Designing a minibinder against an Actinomycetes MarR-type protein

The target is an HTH marR-type domain-containing protein from Actinomycetes, or possibly one domain of it: MPIPERLGSHLKRAEQALNAAKQAALRPAHLTVSQYAALLYLSQNPGISAAALARACAVTPPTMNTVLKNLQENGLIERTPHEWHRNILETRLTEKGARVLADGDARAVRVERGLAAEFSDEERETLIALLGRCIGFLETARRDD

The starting design is a minibinder of 63 residues: SQKEIVARFRAVQEANRTKVPEENKAKGPLIADHMADLLNATGEEGLTQKDVDIFLNLYKELQ

Co-folded model of the target and the binder:
């Protein structure tokens, strides 16, 4: 099957283009896409573990630990001993982290709005549904080997 | 042995995730996810029986 006929080639290119556009948009906010995603999910899920955050951001636990370390060093999050175990860390946004996230989110949302504007409402709904079908099949295929 | 400690830790983790009363269905999985954080921080070789006991006691409190 030639590369231009493969759905996977198009999905990979689209994801790479999206990440590149988001990274460029986030540069004035001094955030990577992974840092932005971590801040966003943390703001919406107070008390989330690093393992759950890694799953939400689609990165490995070691990668998420590196991201969280960098965010803490920049004063965007605080990590304190959890009441359950002193070697477990509870992670929270700082006031600075919330402000940096708000700026970054405004920039990332502009990319999403620009992308959505390339389509009619019907085209956007169809594309979301078709991508959902791709994800559903691929997740089932992964379980079945 | 260390293998037994790790096995017990993972069993307690699974119990917190799946075997808590309905009233604690949100808290059990949260504990299990934080146990994953501890394991990732210590590695299997860094886990202790005290770690197992701490989370076994939390599991019992949810019953």
């Amino acid at each position: 099957m030639p590369i231009p006929e493969r759905l996977g080639s198009h999905l990979k290119r689209a994801e790479q283009a999206l990440n590149a556009a988001k990274q460029a948009a986030l540069r004035p906010a001094h955030l990577t896409v992974s840092q932005y995603a971590a801040l966003l999910y943390l703001s919406q899920n107070p008390g989330i573990s690093a393992a759950a955050l890694a799953r939400a951001c689609a990165v490995t636990p070691p990668t998420m630990n590196t991201v969280l370390k960098n965010l803490q060093e920049n004063g965007l999050i605080e990590r304190t001993p959890h009441e359950w175990h002193r070697n477990i860390l509870e992670t929270r946004l700082t006031e600075k982290g919330a402000r940096v996230l708000a700026d970054g989110d405004a920039r990332a949302v502009r990319v999403e709005r620009g992308l959505a504007a390339e389509f009619s409402d019907e085209e956007r709904e169809t594309l979301i549904a078709l991508l959902g079908r791709c994800i559903g099949f691929l997740e089932t295929a992964r379980r079945d080997d | 042995s260390q293998k037994e400690i790790v096995a017990r830790f993972r069993a307690v983790q699974e119990a917190n995730r799946t075997k808590v009363p309905e009233e604690n269905k949100a808290k059990g999985p949260l504990i299990a996810d934080h146990m994953a954080d501890l394991l990732n921080a210590t590695g299997e070789e860094g886990l202790t029986q005290k770690d197992v006991d701490i989370f076994l006691n939390l599991y019992k409190e949810l019953q």

The site combines helix and loop. The target's helices supply Ala50, Ala51, Ala52 and Arg55, just after Ser49, along with Pro61, Pro62 and Asn65. A loop presents His82, Trp84, His85, Asn87 and Ile88.

The binder meets this surface mainly with its second helix. There, Leu30, Ile31, His34 and Leu38 lie against the target loop, Asp33 forms a salt bridge with target Arg55, and Asp37 hydrogen bonds to the target's backbone. From the binder's third helix, Asp51, Phe55 and Leu58 also reach the loop. Every structure and binding outcome here comes from computational prediction, with nothing measured.

1. Changing aspartate 33 to tryptophan, leucine 38 to tyrosine and isoleucine 54 to serine is predicted to render the binder far less potent. In the incumbent, meaning the best design so far, Asp33 pairs with target Arg55, Leu38 rests against target His85, Asn87 and Ile88, and Ile54 only grazes the loop. The candidate cannot be placed reliably on the target. Losing the salt bridge and adding bulk are both plausible causes.

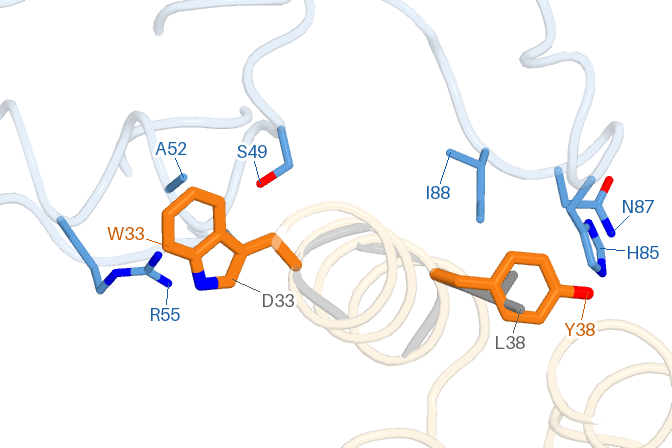
Leucine 38 to tyrosine and aspartate 33 to tryptophan are overlaid on the earlier pose, with old side chains gray, new ones orange and target residues, including Arg55, His85 and Ile88, blue. The close-ups each come from a single predicted structure, whose polar contacts are dashed; only those that persist from model to model count as bonds in the text.

2. The computed binding verdict for leucine 30 to histidine, aspartate 33 to glutamate and leucine 38 to tyrosine: much worsened. Glutamate keeps the charge that faces target Arg55, yet no dependable complex emerges. The other edits replace leucines that sit against the target loop, so disturbed packing may contribute, but no single edit can be blamed.

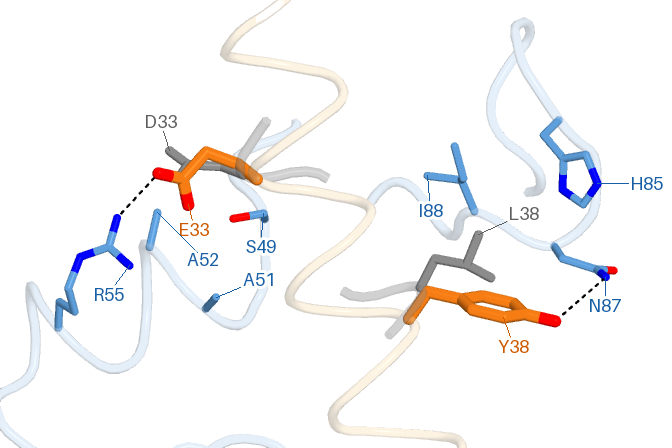
Aspartate 33 to glutamate and leucine 38 to tyrosine appear with target Ala52, Arg55, His85 and Ile88.

3. Against the incumbent, the candidate with aspartate 37 to glutamate and leucine 38 to phenylalanine loses heavily on predicted affinity. Binder Asp37 hydrogen bonds to the backbone of target Ala50 and Ala51, an arrangement that depends on distance. Both replacements keep their general chemistry but grow larger, so the lack of a convincing bound structure suggests a problem of fit.

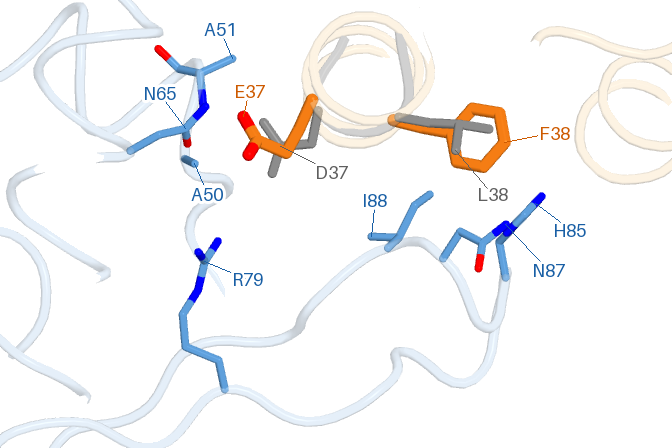
Aspartate 37 to glutamate and leucine 38 to phenylalanine are overlaid on the earlier pose near target Ala50, Ala51, His85 and Ile88.

4. With phenylalanine 55 changed to methionine, the target is expected to be engaged far worse than by the incumbent. Binder Phe55 lies against target His85 and Ile88, and this edit alone leaves the binding mode uncertain. Methionine is also hydrophobic, which suggests that the ring's flat, rigid shape matters, whether for the contact or for supporting the binder's helices.

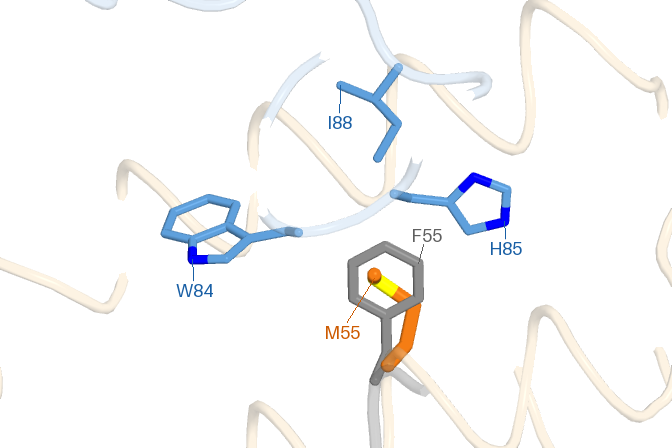
Phenylalanine 55 to methionine is overlaid on the earlier pose beside target Trp84, His85 and Ile88.

5. Changing aspartate 33 to leucine, histidine 34 to leucine and leucine 38 to glutamine makes the binder far less potent in the prediction. Target Arg55 loses its charged partner, the ring against target Ser49, Trp84 and Ile88 disappears, and a hydrophobic contact with the loop turns polar. With no trustworthy structure, these costs cannot be separated.

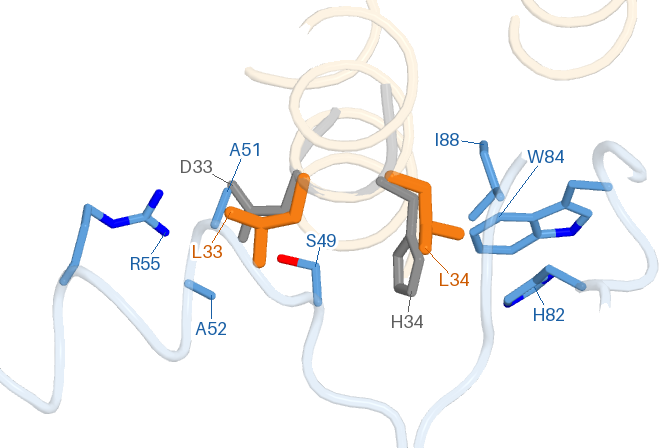
Histidine 34 to leucine and aspartate 33 to leucine are set on the earlier pose with target Ser49, Arg55, Trp84 and Ile88.

6. For isoleucine 31 to alanine and aspartate 51 to lysine, the modelled binding verdict is sharply worse. Binder Ile31 leans on target Trp84, while binder Asp51 hydrogen bonds to target His85. The candidate finds no clear placement, perhaps because alanine covers less of the tryptophan, or because a long, positive lysine cannot stand in for a short acid.

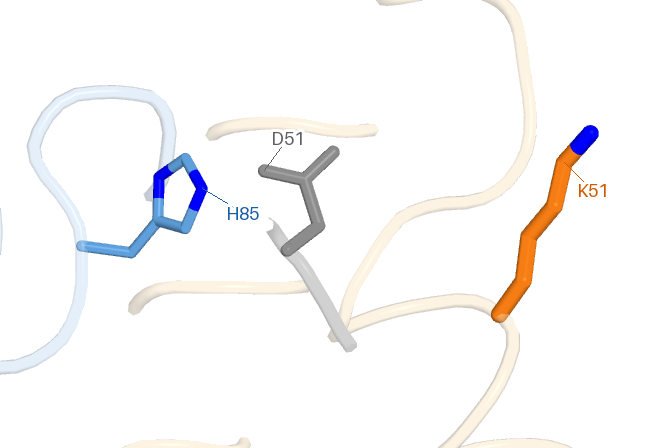
Aspartate 51 to lysine is overlaid on the earlier pose next to target His85.

7. Against the incumbent, the candidate with leucine 30 to glutamate and histidine 34 to phenylalanine wins by a wide margin on predicted affinity. Binder Phe34 keeps histidine's contacts with target Ser49, Trp84 and Ile88 and adds His82. Binder Glu30 still lies against target Trp84, now joined by binder Lys27, while binder Leu38 lets go of target Asn87. A larger, nonpolar ring plausibly suits this aromatic and aliphatic patch, though neither edit is tested alone. Both carry forward in the new incumbent.

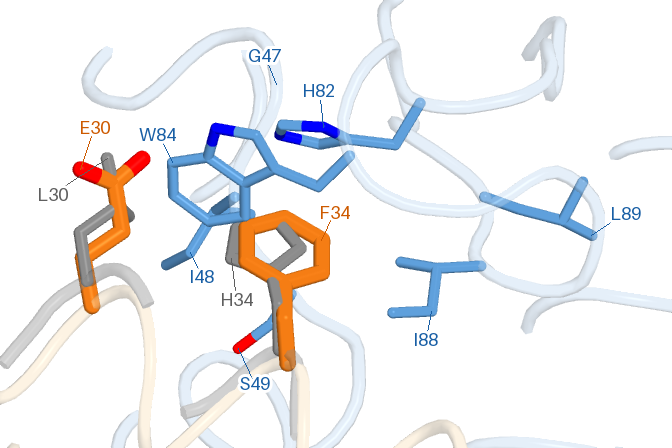
Histidine 34 to phenylalanine and leucine 30 to glutamate appear with target Ser49, His82, Trp84 and Ile88.

8. With arginine 8 changed to glutamine, the target is predicted to be engaged about as well as by the incumbent. The position is on the binder's first helix, where neither side chain makes lasting contact with the target. The incumbent keeps Arg8.

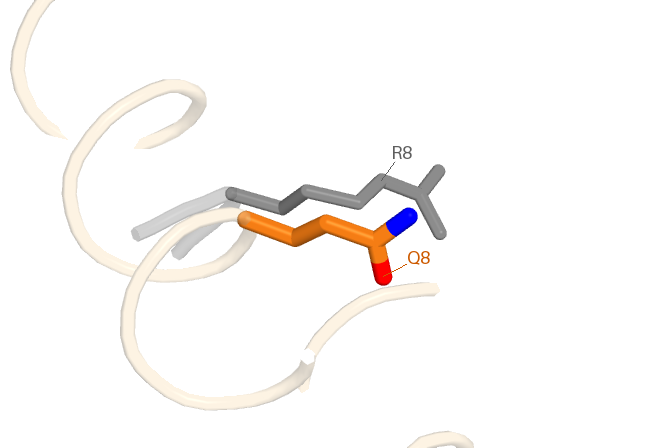
Arginine 8 to glutamine is shown with no target residue close enough to draw.

9. Changing lysine 27 to methionine is computed to leave the binder far less potent. Binder Lys27, on the second helix, lies against target Trp84, and the candidate has no reliable bound position. Lysine's charge can interact favorably with an aromatic ring, but methionine can also pack well on tryptophan, so the contact does not explain so large a drop.

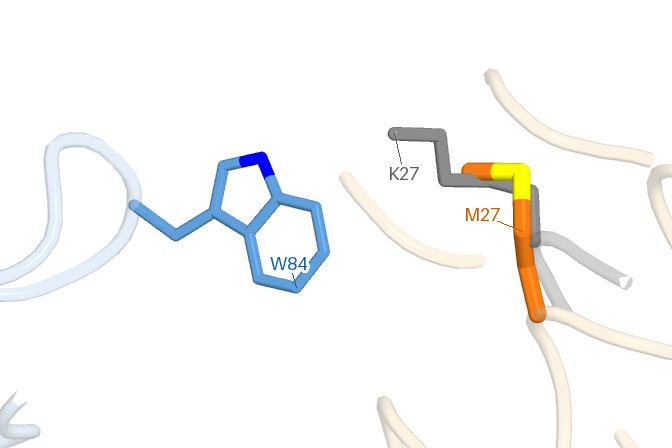
Lysine 27 to methionine is set on the earlier pose beside target Trp84.

10. The predicted binding verdict for phenylalanine 34 to threonine: greatly worsened. A small, polar side chain probably cannot fill the space among target Ser49, His82, Trp84 and Ile88, and threonine is also a poor helix former. No credible complex results, and this single edit supports the importance of binder Phe34.

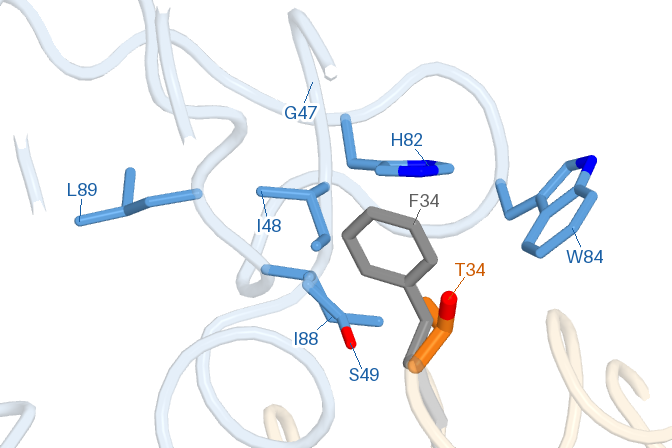
Phenylalanine 34 to threonine appears among target Ser49, His82, Trp84 and Ile88.

11. Compared with the incumbent, the candidate with phenylalanine 34 to asparagine and aspartate 37 to valine loses badly on computed affinity. The ring is again replaced by something small and polar, and valine's side chain cannot hydrogen bond to the backbone of target Ala50 and Ala51. Either loss could explain why its position on the target is unresolved.

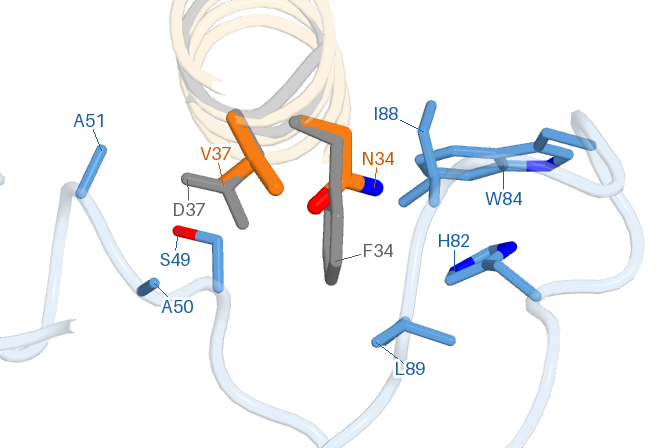
Phenylalanine 34 to asparagine and aspartate 37 to valine are overlaid on the earlier pose near target Ala50, Ala51, Trp84 and Ile88.

12. With the edits phenylalanine 34 to tyrosine, asparagine 40 to aspartate and threonine 42 to valine in place, modelled engagement is worse than for the incumbent. Binder Tyr34 keeps the ring's contacts and adds a hydrogen bond to the backbone of target Gly47. Binder Asp40 brushes target Pro61 and Asn65, and binder Val42 newly meets target Asn87. However, binder Glu30 parts from target Trp84, and binder Phe55 from target His85. Accommodating the hydroxyl may shift the binder, or the new charge may be unfavorable. An extra hydrogen bond does not guarantee a gain, and the incumbent stays.

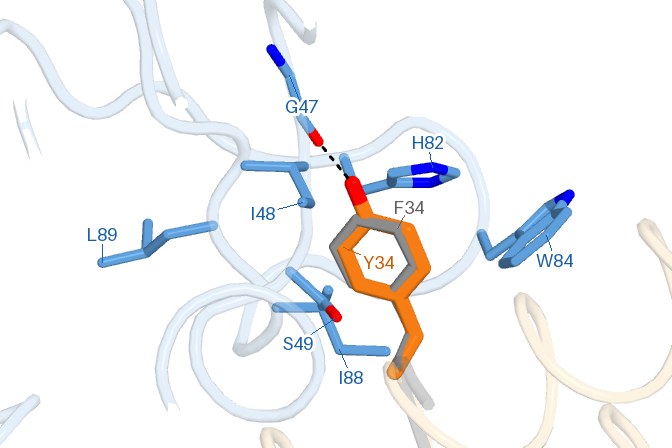
Phenylalanine 34 to tyrosine appears with target Gly47, Ser49, His82, Trp84 and Ile88.

13. Changing asparagine 40 to phenylalanine is predicted to render the binder more potent. Binder Asn40, on the second helix, hardly reaches target Pro61, whereas Phe40 settles against target Pro61, Pro62 and Asn65. Aromatic rings pair well with proline rings, so the gain probably comes from covering a surface that was nearly unused. Phe40 joins the incumbent.

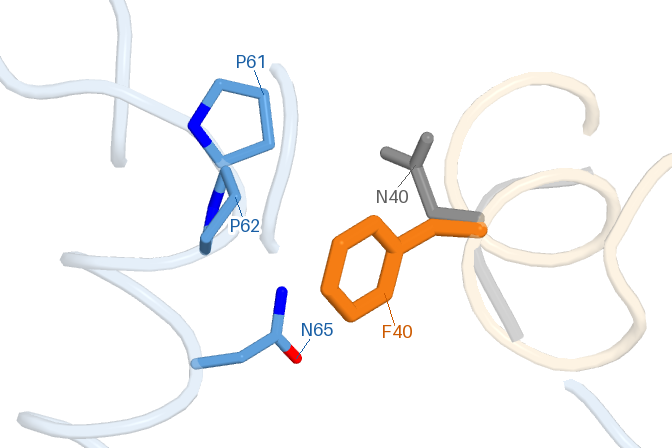
Asparagine 40 to phenylalanine is shown beside target Pro61, Pro62 and Asn65.

14. For alanine 26 to proline and phenylalanine 40 to glutamate, the computed verdict is far weaker binding. Glutamate puts a charge where a ring covered the target's prolines. Binder Ala26 has no consistent target contact, but proline could distort the second helix, which carries most of the interface. No dependable structure is available to tell these effects apart.

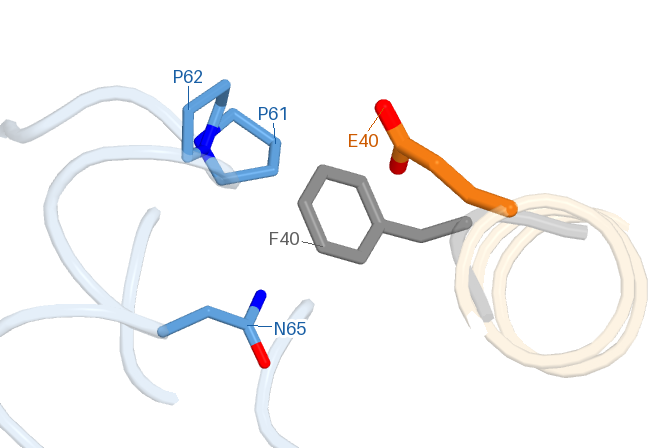
Phenylalanine 40 to glutamate is overlaid on the earlier pose near target Pro61, Pro62 and Asn65.

15. Against the incumbent, the candidate with lysine 27 to glycine, proline 29 to glutamine and threonine 42 to valine wins on predicted affinity. Binder Val42 again meets target Asn87, and binder Gln29 grazes target Arg55, where the old residues had no regular contact. Binder Asp33 picks up packing against target Ala52, and binder Phe55 trades target His85 for Ile88. Lys27 no longer holds a steady contact in the incumbent, which may be why glycine is tolerated here although methionine earlier was not. The new packing or the removal of a helical proline could supply the gain, and all three edits carry forward.

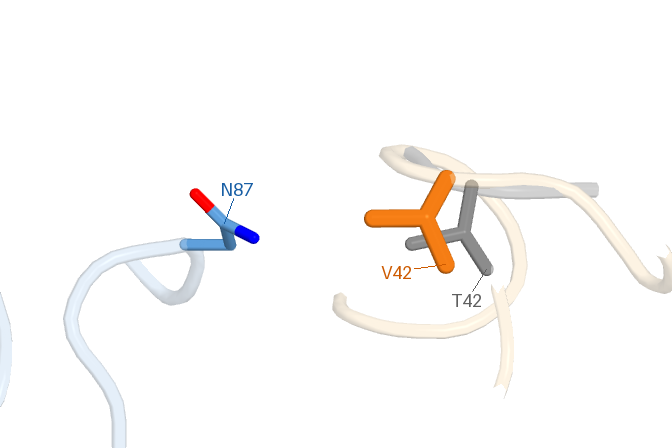
Threonine 42 to valine is shown next to target Asn87.

16. With aspartate 37 changed to glutamate, the target is expected to be engaged far worse than by the incumbent. The charge is unchanged and the side chain is just one carbon longer, yet the complex can no longer be modelled with confidence. Target Ala50 and Ala51 begin a helix, where exposed backbone NH groups welcome a carboxylate, and binder Asp37 probably has just the reach to meet them.

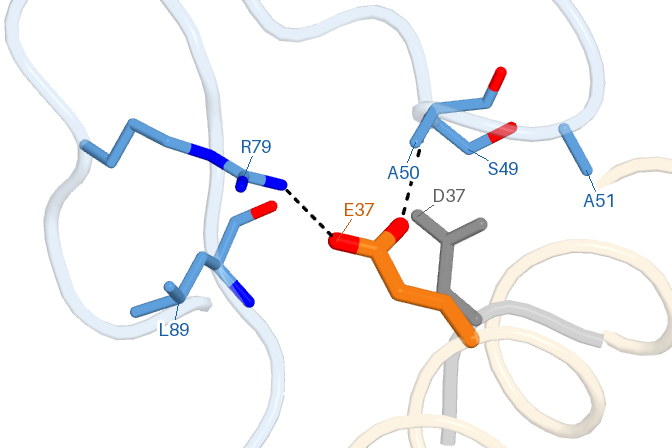
Aspartate 37 to glutamate appears with target Ser49, Ala50, Ala51 and Arg79.

The best design overall is candidate 15, with a confidently modelled interface and far better predicted binding than the start. It carries leucine 30 to glutamate and histidine 34 to phenylalanine from candidate 7, asparagine 40 to phenylalanine from candidate 13, and its own lysine 27 to glycine, proline 29 to glutamine and threonine 42 to valine.

Its sequence is: SQKEIVARFRAVQEANRTKVPEENKAGGQEIADFMADLLFAVGEEGLTQKDVDIFLNLYKELQ

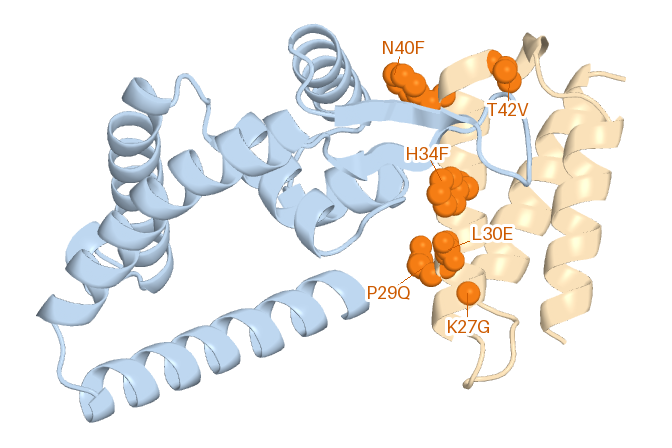
The final complex shows the target in pale blue and the binder in pale orange, with side chains that differ from the start as orange spheres.

For this target, the predictions favor a short acid and three aromatic rings. Binder Asp37 meets the backbone of target Ala50 and Ala51. Binder Phe34 sits among target Ser49, His82, Trp84 and Ile88, binder Phe40 covers target Pro62 and Asn65, and binder Phe55 rests on target Ile88. A single-edit comparison supports each of these four choices.

The remaining positions change only in combination, so their preferences are less certain. The favored design surrounds target Trp84 with binder Glu30, Ile31 and the untested Leu58, and sets hydrophobic Leu38 and Val42 against the same loop. It keeps binder Asp33 for target Arg55 and binder Asp51 for target His85.

The predictions argue against lengthening binder Asp37, putting a small polar residue at 34, or using methionine at 55 or 27. More tentatively, they disfavor an acid at 40 and an aromatic or polar residue at 38. At this site, keeping a side chain's charge or hydrophobicity appears not to be enough, because its length and shape matter too.